The starting design is an antibody Fv that sits mainly against the strands of a DUF6504 domain-containing protein from Sulfobacillus. All structures and binding outcomes here are computed rather than measured.

Target: MDFYSELEDQSKSLVKVELKDRVPYRFWWHGQFHKIIRIIDYWRDVSEWWRGEPELWFWRVLTENQGVYELVCYPQSNQWWIYRVYD

Starting design: VH: QVQLVQSGAEVKKPGASVKVSCKASGYTFTDLDMHWVRQAPGQGLEWMGYIDPKDGGTKYNEKFKGKATMTSDTSASTAYMELSSLRSDDTAVYYCARDKLLIGGFDYWGQGTTVTVSS VL: DIVMTQSPSTLSASVGDRVTITCKASQSIGKKLAWYQQKPGKAPKLLISDATKLQSGVPSRFSGSGSGTEFTLTISSLQPDDFATYFCQQGYSSLFTFGQGTKLEIK

Predicted complex (target, then binder):
Amino acid sequence: MDFYSELEDQSKSLVKVELKDRVPYRFWWHGQFHKIIRIIDYWRDVSEWWRGEPELWFWRVLTENQGVYELVCYPQSNQWWIYRVYD
Amino acid sequence: QVQLVQSGAEVKKPGASVKVSCKASGYTFTDLDMHWVRQAPGQGLEWMGYIDPKDGGTKYNEKFKGKATMTSDTSASTAYMELSSLRSDDTAVYYCARDKLLIGGFDYWGQGTTVTVSS
Amino acid sequence: DIVMTQSPSTLSASVGDRVTITCKASQSIGKKLAWYQQKPGKAPKLLISDATKLQSGVPSRFSGSGSGTEFTLTISSLQPDDFATYFCQQGYSSLFTFGQGTKLEIK
Repeated sequence: MDFYSELEDQSKSLVKVELKDRVPYRFWWHGQFHKIIRIIDYWRDVSEWWRGEPELWFWRVLTENQGVYELVCYPQSNQWWIYRVYD
Repeated sequence: QVQLVQSGAEVKKPGASVKVSCKASGYTFTDLDMHWVRQAPGQGLEWMGYIDPKDGGTKYNEKFKGKATMTSDTSASTAYMELSSLRSDDTAVYYCARDKLLIGGFDYWGQGTTVTVSS
Repeated sequence: DIVMTQSPSTLSASVGDRVTITCKASQSIGKKLAWYQQKPGKAPKLLISDATKLQSGVPSRFSGSGSGTEFTLTISSLQPDDFATYFCQQGYSSLFTFGQGTKLEIK
């Protein structure tokens, strides 16, 4: 499964992400808030640059209950998705 | 300039309690978690827990659950840690430290509060 | 809990020496490792975050390396101001465990 196919599939699963000083600090997913305690990594990518699609920002985060998630957003909006959930 | 200023040294008898304060300035107090770290005389650093001042949520090291209670007063930009049922092995320096997510470390520390528990 | 083990516990060195301090994690922590310096009677000072990121105002003779379970702090040419105790800390789990410390003493 390539990166861009997975991204398109996940664009239908919007999540509410709360920010502190422009950094995600908790998100609502599966009926509860998940508090972010560390930013593991963050990066930018363009899923279909040949179509003029905007740059996406990805955040790999660690939660208080030891979950690891990748959140993705458009940098100009407050629209976020879960890109990846780690076991 | 960021500052964390802690309350002064305390001398207590076994069985008493103590409440240490940590007043923050130079940043928005509710933006960052506040951690507490203990250092017994001649020993290393021991993480005790944190408080999120935005909603009062806490996480404790299991070793200190029931011993330490972390609170905050957002109107005073102050975090508190109360230690109950003090014993001589609670004698230590107690630090507050802020945690900055993008740095991934405790970038500013209070000066420490010495708590001495003796008969 | 993630246990952080530092070695050596005490290190004697002379001004000008290259010194290396090692920190091992009991499980992978990626790059979520911080290094602190502490002088007697003072609060710890953050030197390095994310294993390799030197903090503002920290001399360039300090460097960090590693990922996963094994990390090093290196001082390329030891100065008198560098005699202190050094702690690593994992930031991968919600327990934020410290290593036991390495005391760097003048020879």

HC and LC mark the binder's heavy and light chains, each numbered sequentially; unprefixed residues belong to the target. Heavy-chain aspartates form salt bridges with K20, R26, K35 and R38, while the light chain meets I37 through I40, E64 and Q66. Each round mutates the running best, initially this design.

Round 1. HC D52 pairs with K20 and K35, and HC K54 rests against K20. What does HC D52W/K54Y do?

Result: The variant underperforms in silico and cannot be placed reliably on the target. Removing the charge that serves two lysines is a plausible cause, though neither mutation is tested alone.

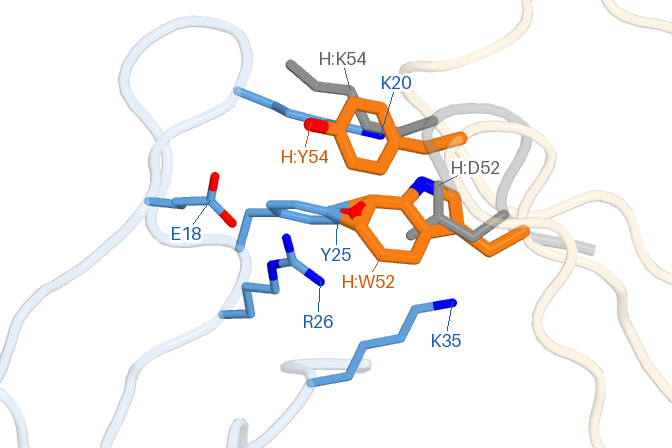
HC D52W/K54Y near K20, R26 and K35, with old side chains gray, new ones orange and target residues blue. These views use one predicted model apiece and draw its polar contacts as dashes; the text goes by what most predictions agree on, which may be fewer bonds.

Round 2. HC L32 grazes K20, while HC L102 lies against V23, Y42 and W59. How does HC L32Y/L102T fare?

Result: Predicted to bind more tightly, it becomes the running best. HC Y32 brushes K20 and D21, HC T102 keeps only V23, and HC L101 gains packing against I39. The smaller threonine may let its loop settle, but either mutation could be responsible.

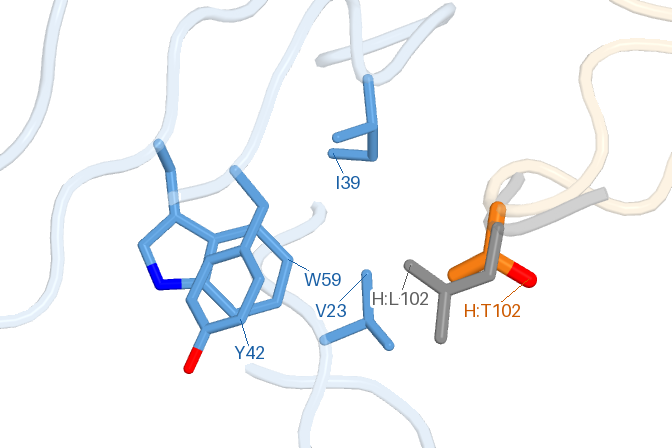
HC L102T beside V23, I39, Y42 and W59.

Round 3. LC K32 hydrogen-bonds to the I39 backbone and touches I40. What follows from LC K32Q?

Result: It outperforms in silico and is carried forward. Glutamine trades those contacts for packing against R38. HC K54 and HC L101 gain hydrogen bonds to the backbones of L19 and I39, respectively, though some heavy-chain packing is lost. Removing a positive charge near R38 probably helps.

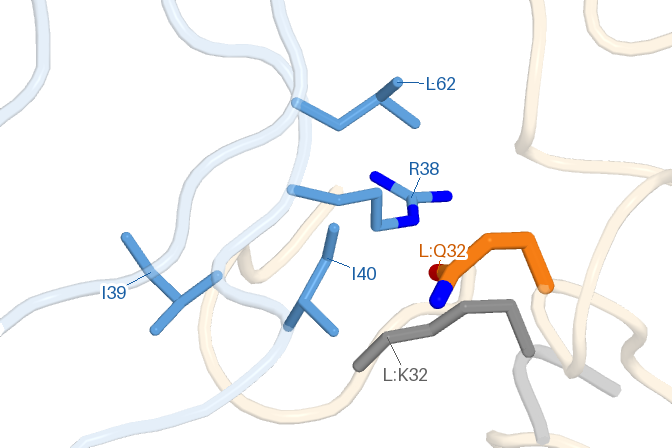
LC K32Q among R38, I39, I40 and L62.

Round 4. HC D31 sits near the similarly charged D21, and LC S93 contacts Q66. What happens with HC D31E/LC S93M?

Result: Predicted binding is far weaker, and no dependable pose emerges. Glutamate may worsen the repulsion, or methionine may crowd Q66, but there are no contacts to check.

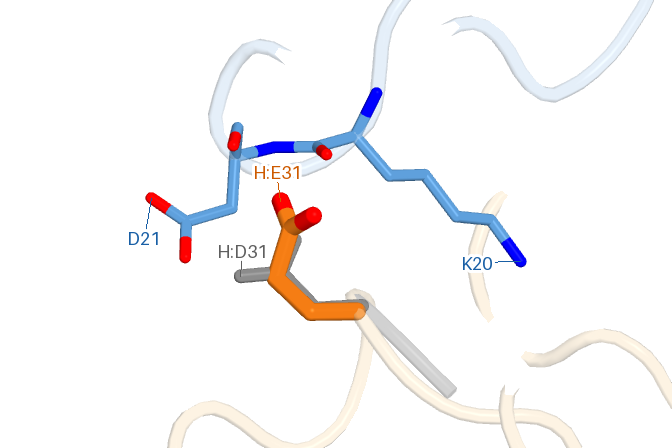
HC D31E near K20 and D21, with the variant laid onto the earlier design's pose.

Round 5. HC Y50 leans on K35 and hydrogen-bonds to E64. How does HC Y50F compare?

Result: It is predicted to bind more weakly. The ring still meets K35, but the bond to E64 is gone, suggesting that the hydroxyl matters.

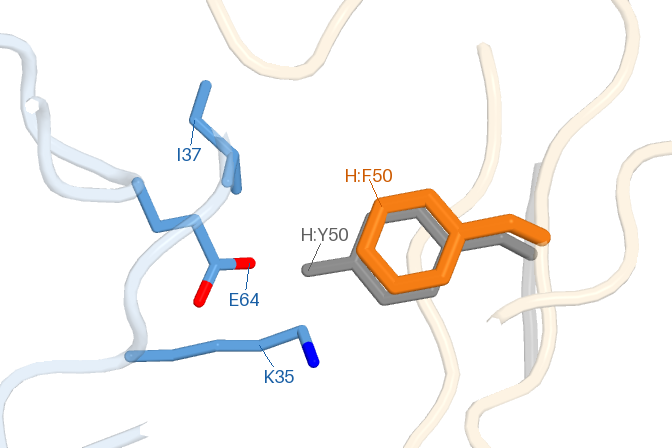
HC Y50F with K35, I37 and E64.

Round 6. LC Q32 rests on R38, and LC G91 skims I37, R38 and L62. What comes of LC Q32E/G91I?

Result: The pair underperforms in silico. LC I91 makes only light contact. LC E32 and LC D50 form salt bridges with R38, while HC D99 loses its own, so the new acid may draw the arginine from a better partner.

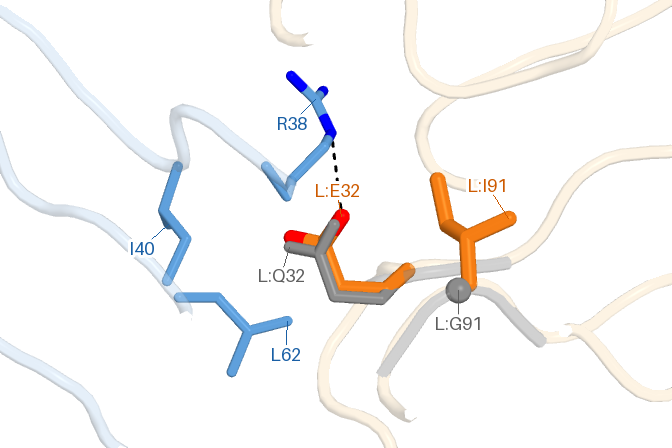
LC Q32E/G91I around R38, I40 and L62.

Round 7. HC G104 grazes R38, against which LC Q32 packs. What does HC G104P/LC Q32L change?

Result: Modelled binding weakens. Proline presses against R38, which gains hydrogen bonds from that loop's backbone, but leucine only brushes R38 and L62, and HC K54 loses its bond to L19. The rearrangement apparently costs more than it returns.

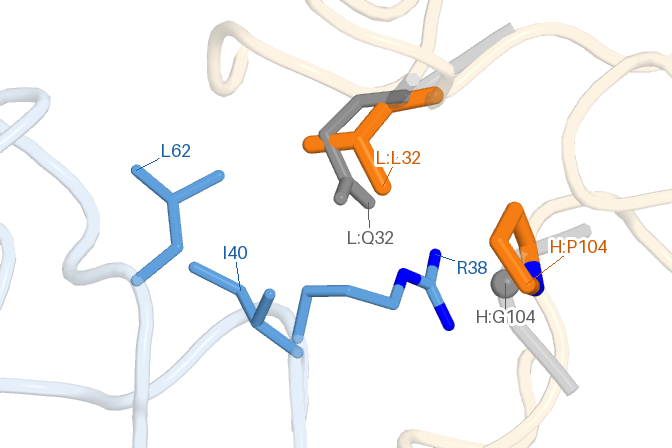
HC G104P/LC Q32L near R38, I40 and L62.

Round 8. HC K100 has no lasting contact with the target. What is the effect of HC K100N?

Result: This mutation outperforms in silico and joins the running best. Asparagine just reaches R38; HC D31 gains packing against K20, and HC T102 leaves V23. These contacts explain little, though shedding positive charge near R38 may again help.

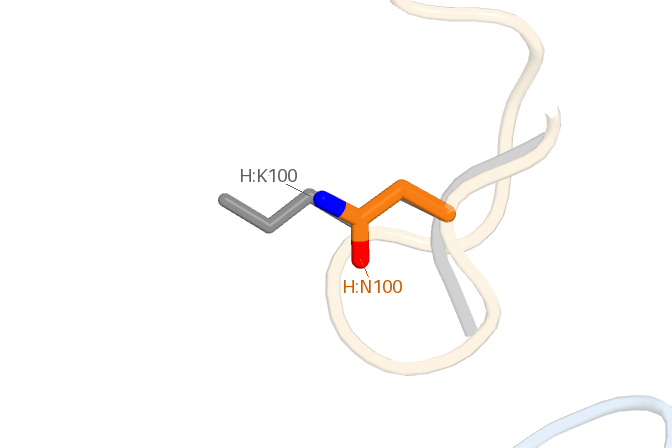
HC K100N, with no target residue close enough to draw.

Round 9. HC Y50 engages K35 and E64, while LC Y92 lies against L62 and Q66. How does HC Y50F/LC Y92T do?

Result: It is predicted to bind far more weakly. The hydrogen bond to E64 disappears, threonine scarcely reaches L62 and Q66, and LC Q32 loses its packing against R38. The drop exceeds round 5's, suggesting that the light-chain ring also contributes.

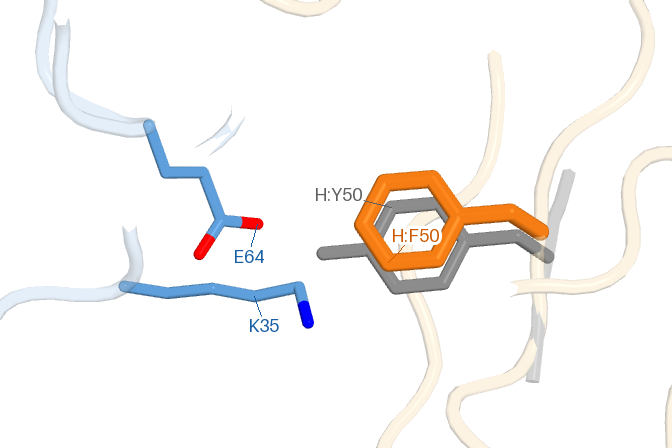
HC Y50F beside K35 and E64.

Round 10. LC F96 packs against I37 and R38. What about LC F96L?

Result: The leucine variant underperforms in silico. The new side chain holds no steady contact, and LC Q32 slips off R38. Leucine probably lacks the ring's reach and broad face.

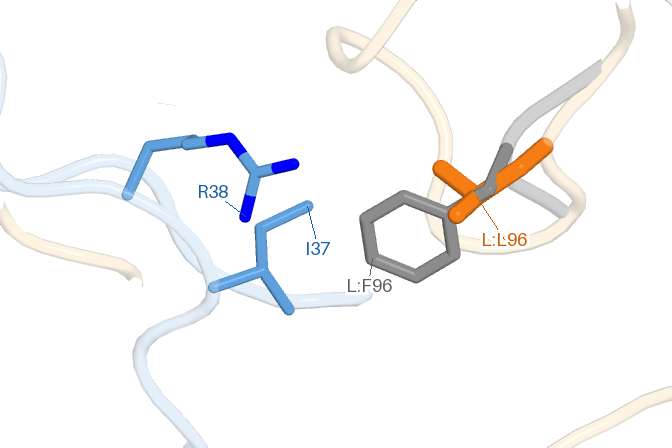
LC F96L next to I37 and R38.

Round 11. HC T30 now only brushes K20. Does HC T30D alter the prediction?

Result: Predicted binding is about the same, so the running best stands. Aspartate also just brushes K20, apparently too peripheral for a salt bridge. HC K54 loses its L19 and Y25 contacts without evident cost.

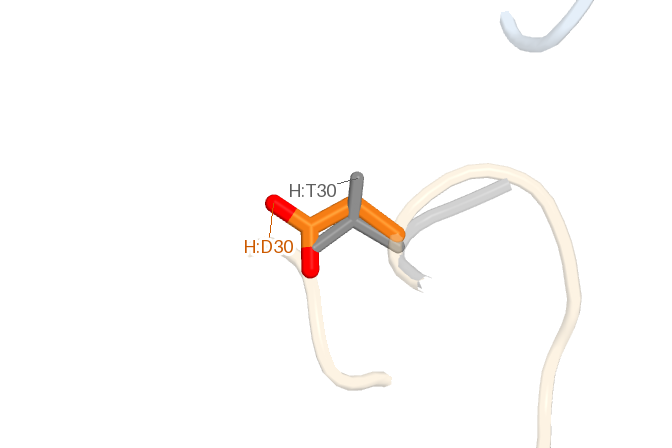
HC T30D, with no target residue within drawing range.

Round 12. LC S93 sits against Q66. Where does LC S93D rank?

Result: It ties in silico and is not kept. Aspartate meets Q66 as serine does, and its charge seems to find no partner.

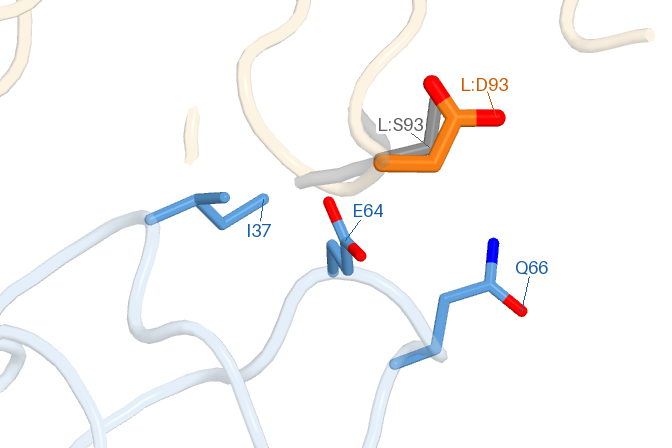
LC S93D near I37, E64 and Q66.

Round 13. HC L101 packs against I39, and their backbones share a hydrogen bond. What does HC L101Q bring?

Result: Modelled binding is essentially unchanged, and leucine stays. Glutamine preserves the backbone bond and exchanges the packing for a hydrogen bond to the P24 backbone, while HC K54 loses its bond to L19. Gains and losses may cancel.

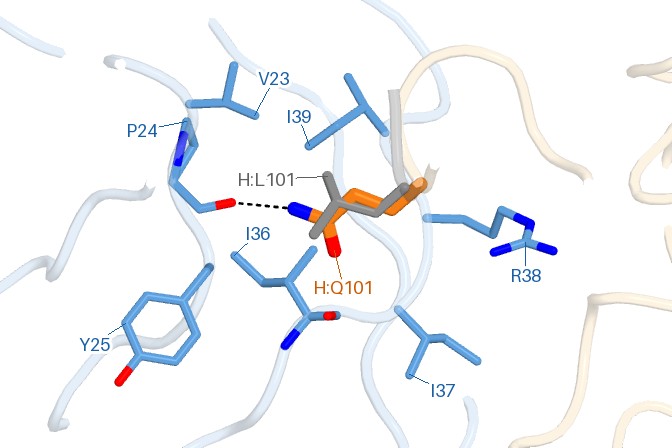
HC L101Q among V23, P24, R38 and I39.

Round 14. HC Y50 contacts K35 and E64, and LC G91 lightly touches I37, R38 and L62. How does HC Y50W/LC G91I compare?

Result: It underperforms by a wide margin in silico. Tryptophan keeps K35 but not the E64 bond. Isoleucine meets R38, while HC L101 loses packing with I39 and LC Y92 with Q66. Added bulk at either site may displace neighboring loops.

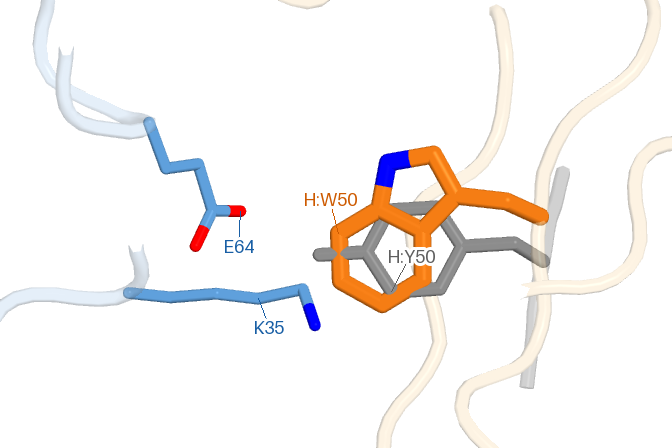
HC Y50W beside K35 and E64.

Round 15. HC D31 rests against K20, close to the negative D21. What follows from HC D31F?

Result: The prediction holds about level, and the mutation is left behind. Phenylalanine lies against both K20 and D21. Relief from repulsion may be offset by lost attraction to the lysine.

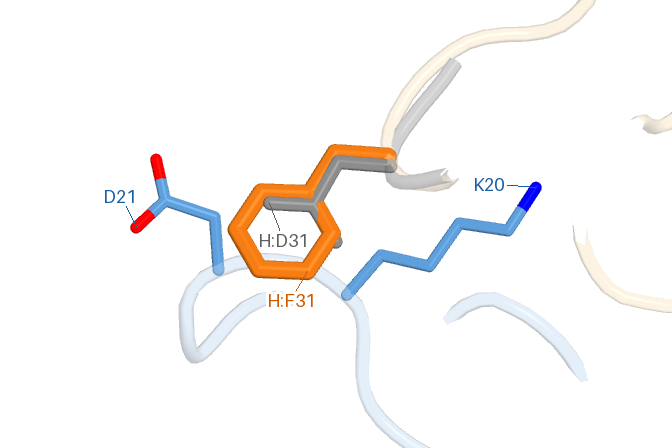
HC D31F with K20 and D21.

Round 16. HC D31 again borders K20 and D21, and HC G104 skims R38. What happens with HC D31V/G104P?

Result: Far weaker binding is predicted, with no trustworthy pose to explain it. Proline, also present in round 7, may restrict the loop, but valine could share the blame.

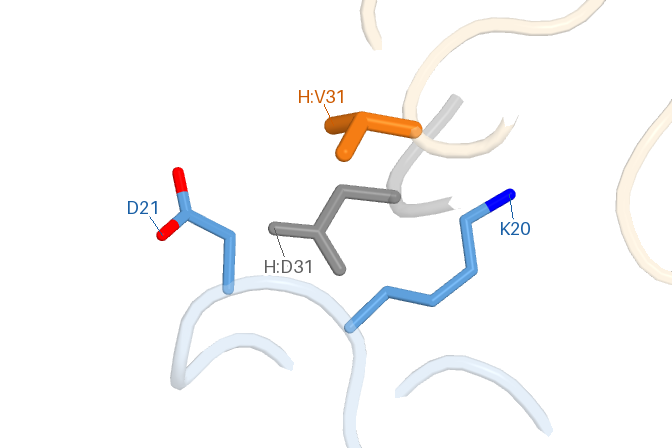
HC D31V near K20 and D21.

The overall best comes from round 8 and carries HC L32Y/K100N/L102T and LC K32Q. It is predicted to bind far more tightly than the start, with moderate confidence in the modelled interface.

Final design: VH: QVQLVQSGAEVKKPGASVKVSCKASGYTFTDYDMHWVRQAPGQGLEWMGYIDPKDGGTKYNEKFKGKATMTSDTSASTAYMELSSLRSDDTAVYYCARDNLTIGGFDYWGQGTTVTVSS VL: DIVMTQSPSTLSASVGDRVTITCKASQSIGKQLAWYQQKPGKAPKLLISDATKLQSGVPSRFSGSGSGTEFTLTISSLQPDDFATYFCQQGYSSLFTFGQGTKLEIK

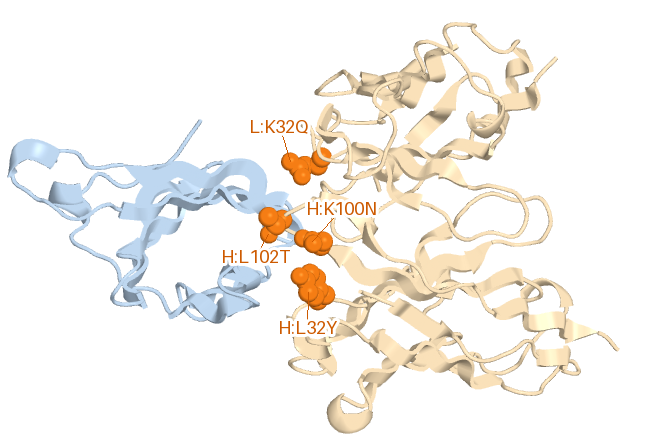
The final complex, with the target pale blue, the binder pale orange and side chains that differ from the start as orange spheres.

Against this target, the predictions favor acids facing its basic residues: HC D33 and HC D52 for K20 and K35, HC D55 for R26, and HC D99 for R38. They favor tyrosine at HC 50 to bond with E64, phenylalanine at LC 96 against I37 and R38, and probably tyrosine at LC 92. Neutral amides are preferred to lysine at LC 32 and HC 100. HC 101 bonds to I39 through its backbone and accepts leucine or glutamine, while HC 30, HC 31 and LC 93 each tolerate the single mutation tried there. On the less certain evidence of paired mutations, the predictions discourage tryptophan at HC 50 or HC 52, isoleucine at LC 91, proline at HC 104, and an acid at LC 32 that competes for R38.